The target is an archaeal winged helix-turn-helix protein with an HrcA repressor DNA-binding domain.

Target sequence: METRLKKLDEIGLETSAFKVLCLLSFNNRPLKPLEIAEWISEKPSTVRARLSELKEYDLVLSTPEGYLSRLNQYDMLMKLYRELKKELCS

Starting nanobody, numbered sequentially along its chain: QVQLQESGGGLVQAGGSLRLSCAASGRIEGDNILGWYRQAPGKERELVATINYYGGTYYADSVRGRFTIARDNAKNTVYLQMNSLNPEDTAVYYCNAIVFYDSGTEATSYWGQGTQVTVSS

Binding was never measured; every structure and effect described here is a computed prediction.

What happens with Ile98→Lys, in the binder's CDR3? Computed binding goes down sharply. Ile98 rests against Pro30 and Thr63 of the target, while the lysine variant cannot be placed reliably on the target at all. A likely reason is that a flexible, charged side chain suits this largely nonpolar patch poorly.

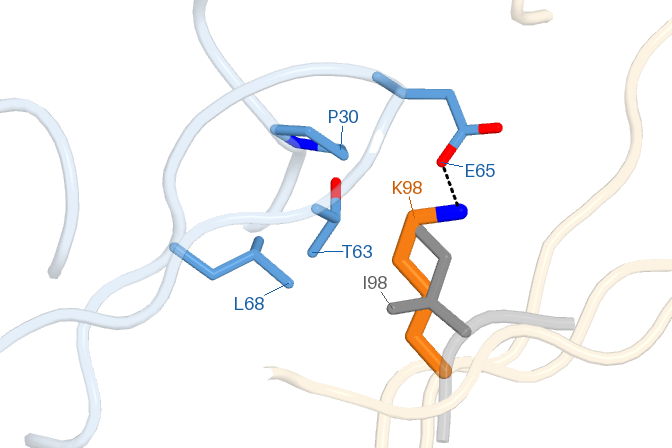
Ile98→Lys near target Pro30, Thr63, Glu65 and Leu68, with the old side chain gray, the new one orange and target residues blue. Each close-up shows one of several predicted models, with close polar atoms joined by dashes; the text goes by what most predictions agree on, which may be fewer bonds.

How does Ile98→Tyr fare at the same position? It comes out ahead in the prediction and becomes the best design so far. Tyrosine keeps the contacts with target Pro30 and Thr63, reaches Leu68 and hydrogen-bonds to Glu65, which the binder's framework Tyr37 now also meets. This broader fit seems to outweigh losses elsewhere: binder Thr57's backbone hydrogen bond to target Asn28, and the salt bridges from binder Asp102 and Glu106 to target Arg4 and Lys55.

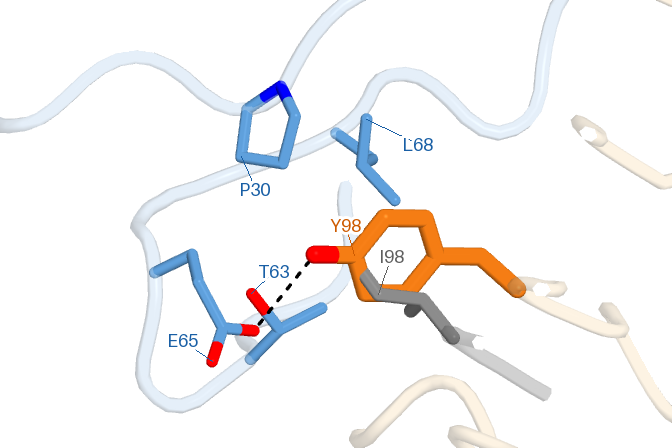
Ile98→Tyr with target Pro30, Thr63, Glu65 and Leu68.

What comes of Tyr98→Ile + Phe100→Gly + Asp102→Glu + Gly104→Thr, all in CDR3? Computed binding holds about level, so Tyr98 stays. Ile98 lacks the hydrogen bond to target Glu65, and Gly100 gives up the ring that lay against Leu61 and Leu68. Meanwhile Glu102 forms salt bridges with target Arg4 and Arg70, despite the like charge of nearby Asp58, and binder Glu106 pairs with target Lys55 again. Gains may be offsetting losses, but the individual effects cannot be separated.

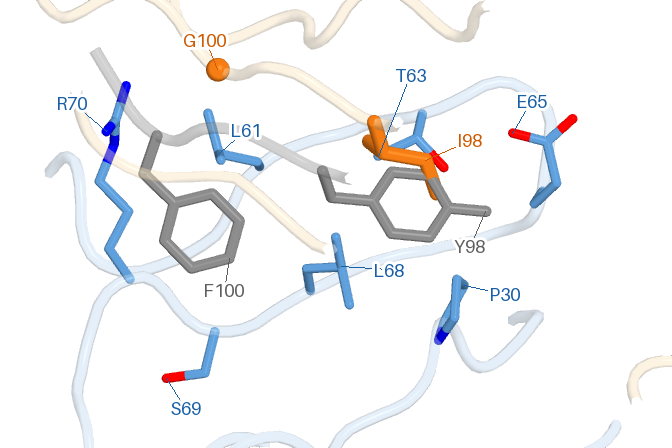
Tyr98→Ile and Phe100→Gly with target Pro30, Leu61, Thr63, Glu65, Leu68, Ser69 and Arg70.

Does Tyr58→Trp, in CDR2, make a difference? The prediction is essentially unchanged, and tyrosine remains. Tyr58 lies against Asn28 and Arg29 in a target loop, whereas tryptophan keeps only the Arg29 contact. Either ring can offer a flat face to an arginine, which may be all this position needs.

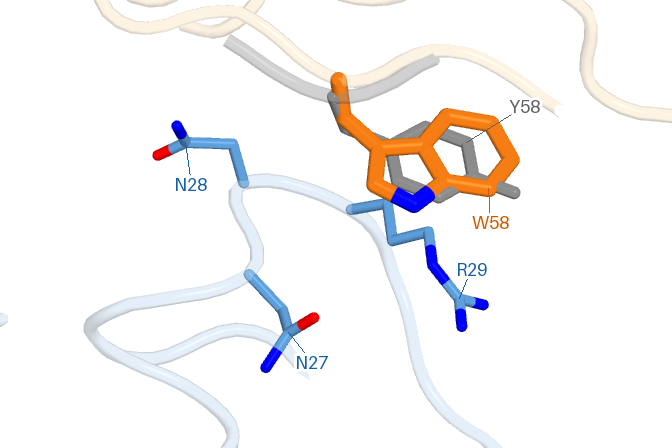
Tyr58→Trp with target Asn27, Asn28 and Arg29.

What about Gly56→Asn, also in CDR2? It comes out even and is not kept. Glycine only grazes target Asn28 and Gln73. Asparagine makes a backbone hydrogen bond to the former and a hydrogen bond to the latter, and binder Thr50 gains one to Asn28. Such bonds may do little more than replace those the same groups make with water.

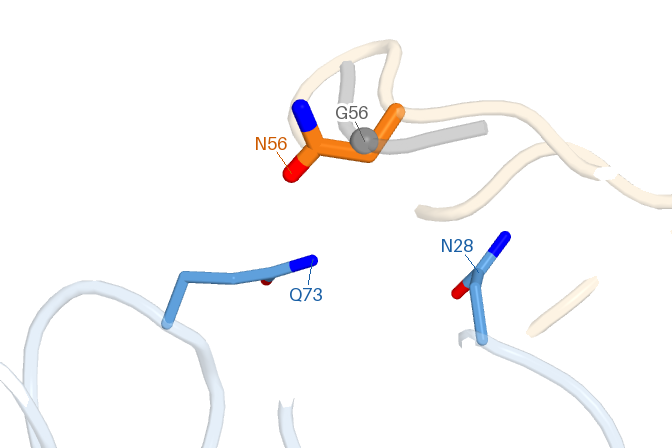
Gly56→Asn with target Asn28 and Gln73.

What is the effect of Gly56→Arg + Tyr98→Ala + Gly104→Asp + Glu106→Tyr, across CDR2 and CDR3? This variant falls far behind in the prediction. No dependable arrangement of the complex emerges, so its new contacts cannot be read. Alanine removes the ring that spanned target Pro30, Thr63 and Leu68, which makes it a plausible cause, but any of the other replacements could contribute.

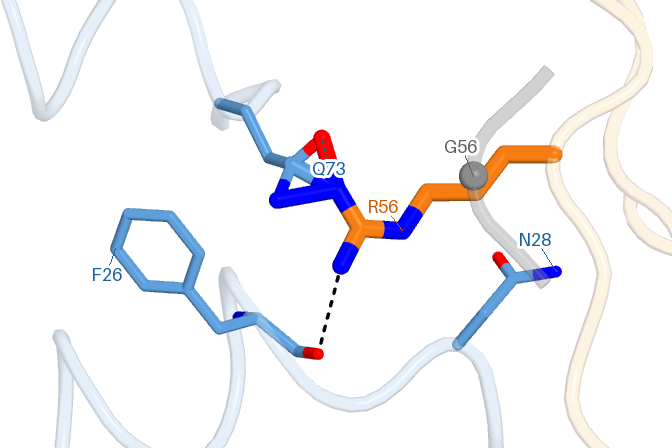
Gly56→Arg with target Phe26, Asn28 and Gln73.

How does the design respond to Thr57→Gln, in CDR2? Computed binding hardly moves, and threonine stays. Both residues merely brush target Asn28. The hydrogen bond this position makes in some variants comes from its backbone, so a longer polar side chain probably has little to add.

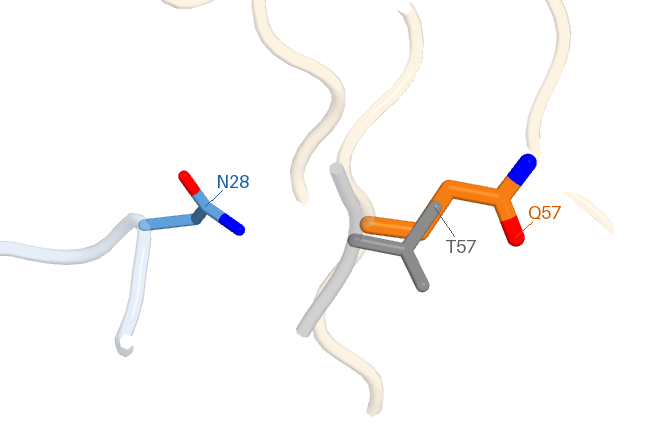
Thr57→Gln with target Asn28.

And Tyr98→Ser, on its own in CDR3? Computed binding goes down steeply. The contacts tyrosine made with target Pro30, Thr63, Glu65 and Leu68 give way to a complex too uncertain to interpret. Serine has a hydroxyl too, but neither the reach nor the nonpolar surface. Together with the isoleucine and lysine results, this suggests that position 98 needs hydrophobic bulk.

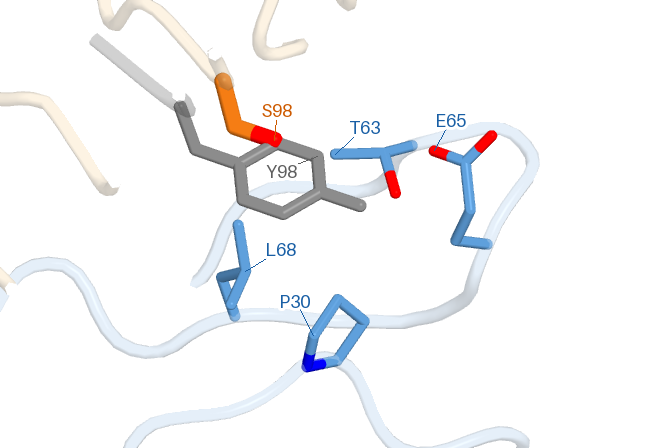
Tyr98→Ser with target Pro30, Thr63, Glu65 and Leu68.

What does Tyr54→Asp do in CDR2? The prediction stays about where it was, and the replacement is set aside. Tyrosine leans on target Asn72 and Tyr74; aspartate instead hydrogen-bonds to Asn72, and binder Thr57 recovers its backbone bond to target Asn28. Ring contact and polar bonding appear to be a fair exchange here.

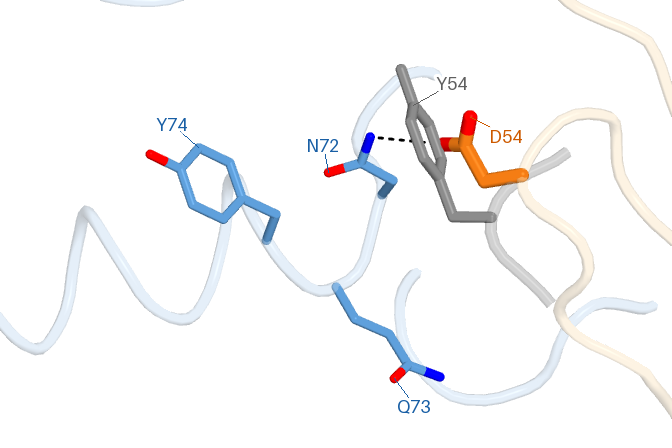
Tyr54→Asp with target Asn72, Gln73 and Tyr74.

Does Thr105→Val, in CDR3, matter? The two come out level in the prediction, so threonine is retained. Thr105 sits against target Lys55 and shares a backbone hydrogen bond with Ser62, on a target strand. Valine, similar in shape but without the hydroxyl, only skims Lys55, Leu61 and Ser62. The contacts do not explain why this loosening has no clear cost.

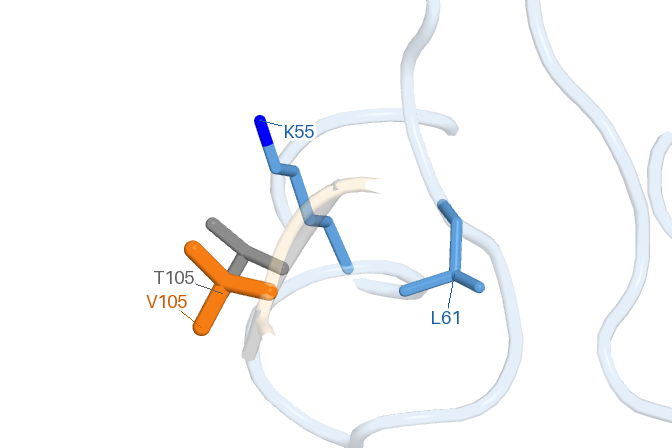
Thr105→Val with target Lys55 and Leu61.

Where does Ile33→Leu, in CDR1, lead? Computed binding goes up, making this the best design so far. Alongside Tyr98, the isoleucine has only glancing contact with target Asn28 and Leu68. Leucine settles against both, and binder Thr57 regains its backbone hydrogen bond to Asn28. The two side chains are the same size, so the gain probably comes from shape, with leucine branching farther from the backbone.

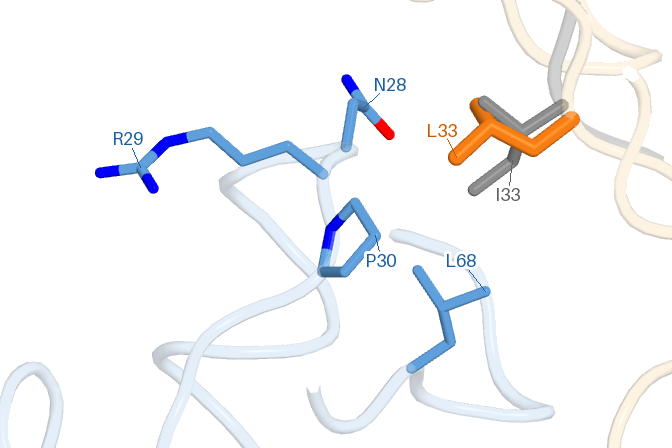
Ile33→Leu with target Asn28, Arg29, Pro30 and Leu68.

How does Asp31→Glu + Leu33→Ile + Gly56→Ser + Tyr98→Ser turn out, with replacements in all three CDRs? It lands far behind in the prediction. The nanobody has no well-defined position on the target, so the new contacts are unknown. Binder Asp31 and Gly56 had little contact to lose, whereas Leu33 and Tyr98 both lay against target Leu68. Tyr98→Ser alone caused a similar drop earlier and could be enough to explain this one.

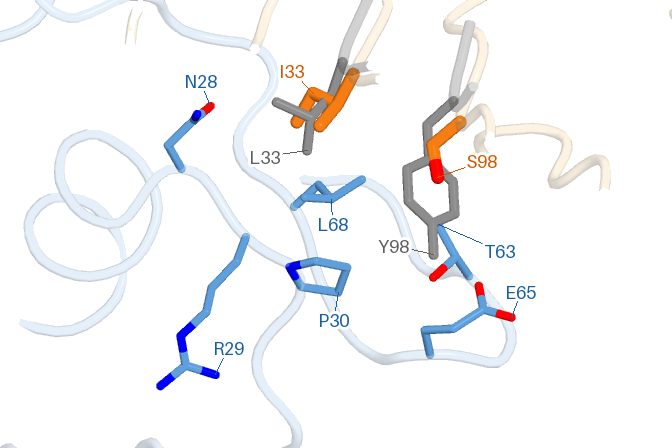
Tyr98→Ser and Leu33→Ile with target Asn28, Arg29, Pro30, Thr63, Glu65 and Leu68.

What follows from Tyr54→Asp + Asp102→Glu + Ser103→Arg + Gly104→Asn, in CDR2 and CDR3? The variant comes out ahead in the prediction, and all four replacements join the best design so far. Glu102 makes a salt bridge with target Arg4, which the shorter aspartate scarcely reached, although it also approaches the like-charged Asp58. Binder Tyr53 gains a hydrogen bond to the backbone of target Arg70. Asp54 keeps tyrosine's contact with target Asn72, Asn104 keeps glycine's backbone bond to Arg70, and Arg103 finds no lasting partner on the target.

The new bonds are a plausible source of the gain, but no single replacement can be credited. Tyr54→Asp was neutral alone, and Asp102→Glu also appeared in an earlier variant that came out level.

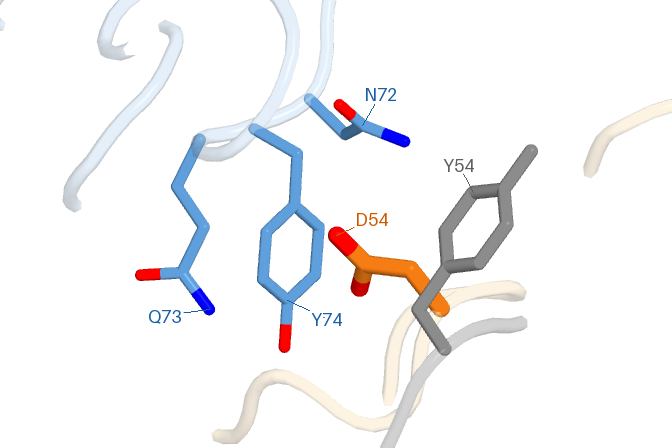
Tyr54→Asp with target Asn72, Gln73 and Tyr74.

What does Tyr58→Trp do in this updated CDR2? Computed binding is again about the same, and Tyr58 stays. This time tryptophan lies against both Asn28 and Arg29 of the target, just as tyrosine does. The larger ring seems to fit without finding anything more to hold.

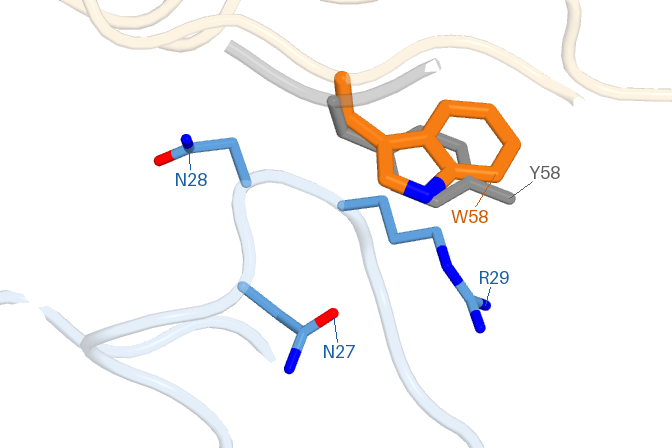
Tyr58→Trp with target Asn27, Asn28 and Arg29.

And Tyr58→Phe, which removes the hydroxyl? It draws level in the prediction and is not carried forward. Phenylalanine preserves the contacts with target Asn28 and Arg29. The hydroxyl thus looks dispensable, and all the aromatic side chains tried here serve about equally well.

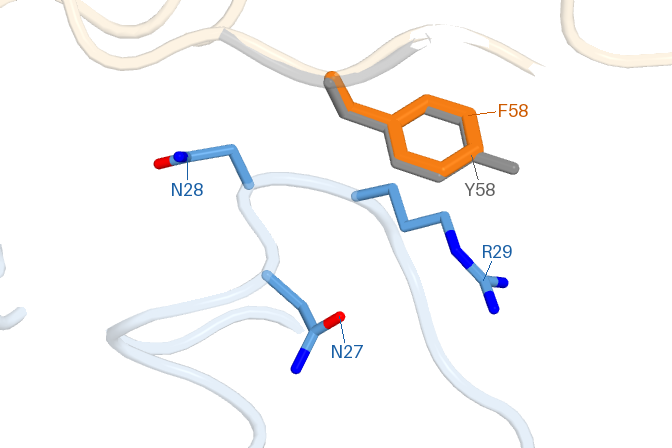
Tyr58→Phe with target Asn27, Asn28 and Arg29.

What happens with Phe100→Leu, in CDR3? Computed binding goes down, so phenylalanine stays. Leucine still meets target Leu61 and Leu68 and even adds a backbone hydrogen bond to Arg70. Elsewhere, though, binder Leu33 loses target Leu68, Tyr53 loses its bond to the Arg70 backbone, and Asp54 slips away from Asn72. The ring may help seat the neighboring loops in this design. It is not always required, since the earlier variant with Gly100 held level amid other replacements.

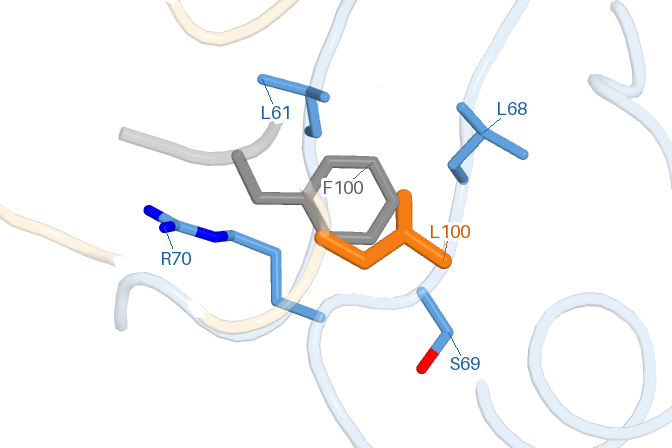
Phe100→Leu with target Leu61, Leu68, Ser69 and Arg70.

How does Tyr53→Asn fare in CDR2? There is no clear change in computed binding, and tyrosine is kept. Tyr53 hydrogen-bonds to the backbone of target Arg70 and rests on Asn72, while asparagine holds no consistent contact. Binder Asp54 switches from simply touching Asn72 to hydrogen-bonding with it, which may compensate. The result also cautions against attributing the earlier gain to Tyr53's bond.

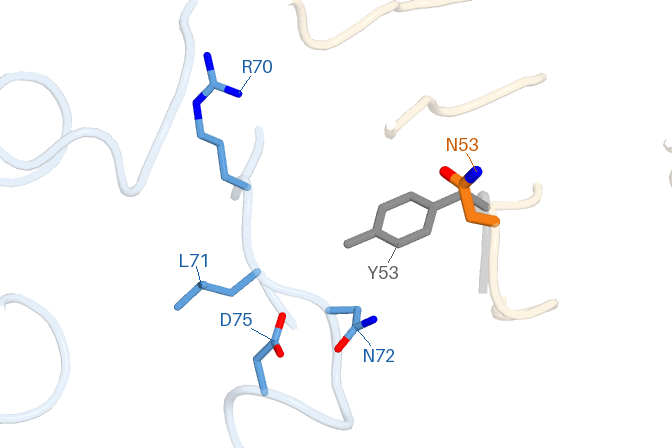
Tyr53→Asn with target Arg70, Leu71, Asn72 and Asp75.

Which design is the best overall? It carries Ile33→Leu + Tyr54→Asp + Ile98→Tyr + Asp102→Glu + Ser103→Arg + Gly104→Asn. It comes out far ahead of the starting nanobody in the prediction, and its interface is modelled with confidence.

Final sequence: QVQLQESGGGLVQAGGSLRLSCAASGRIEGDNLLGWYRQAPGKERELVATINYDGGTYYADSVRGRFTIARDNAKNTVYLQMNSLNPEDTAVYYCNAYVFYERNTEATSYWGQGTQVTVSS

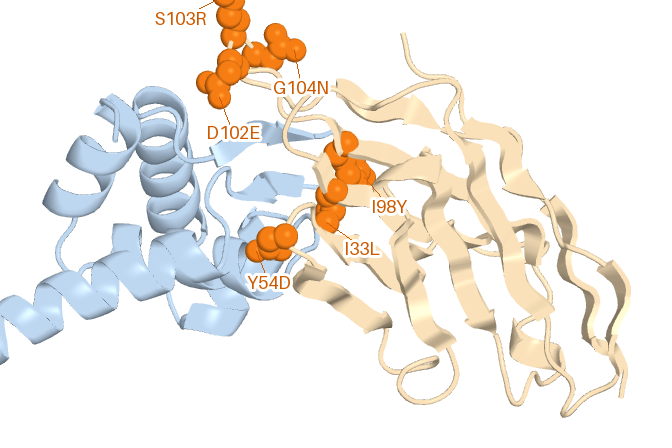
The whole final complex, with the target pale blue, the binder pale orange and the side chains that differ from the start as orange spheres.

So what does this target want from a binder? Above all, the predictions favor well-shaped hydrophobic cover around target Leu68. Binder position 98 does best with tyrosine, which spans Pro30, Thr63 and Leu68 and hydrogen-bonds to Glu65. Leucine is preferred to isoleucine at 33, against Asn28 and Leu68, and phenylalanine to leucine at 100, against Leu61 and Leu68.

Around this core, the modelled interface uses hydrogen bonds from binder Thr50, Asn52 and Thr57 to target Asn28, and backbone bonds from CDR3 to Ser62 and Arg70. The binder's framework Tyr37 and Arg45 meet target Glu65. An aromatic ring at binder position 58 suits target Arg29, and glutamate at 102 reaches Arg4, though its benefit is seen only alongside other replacements. Binder positions 53, 54, 56, 57 and 105 tolerate the single replacements tried.

The predictions argue most strongly against a small or charged residue at binder position 98. They also give little reason to add peripheral hydrogen bonds for their own sake, especially at the expense of the fit around target Leu68.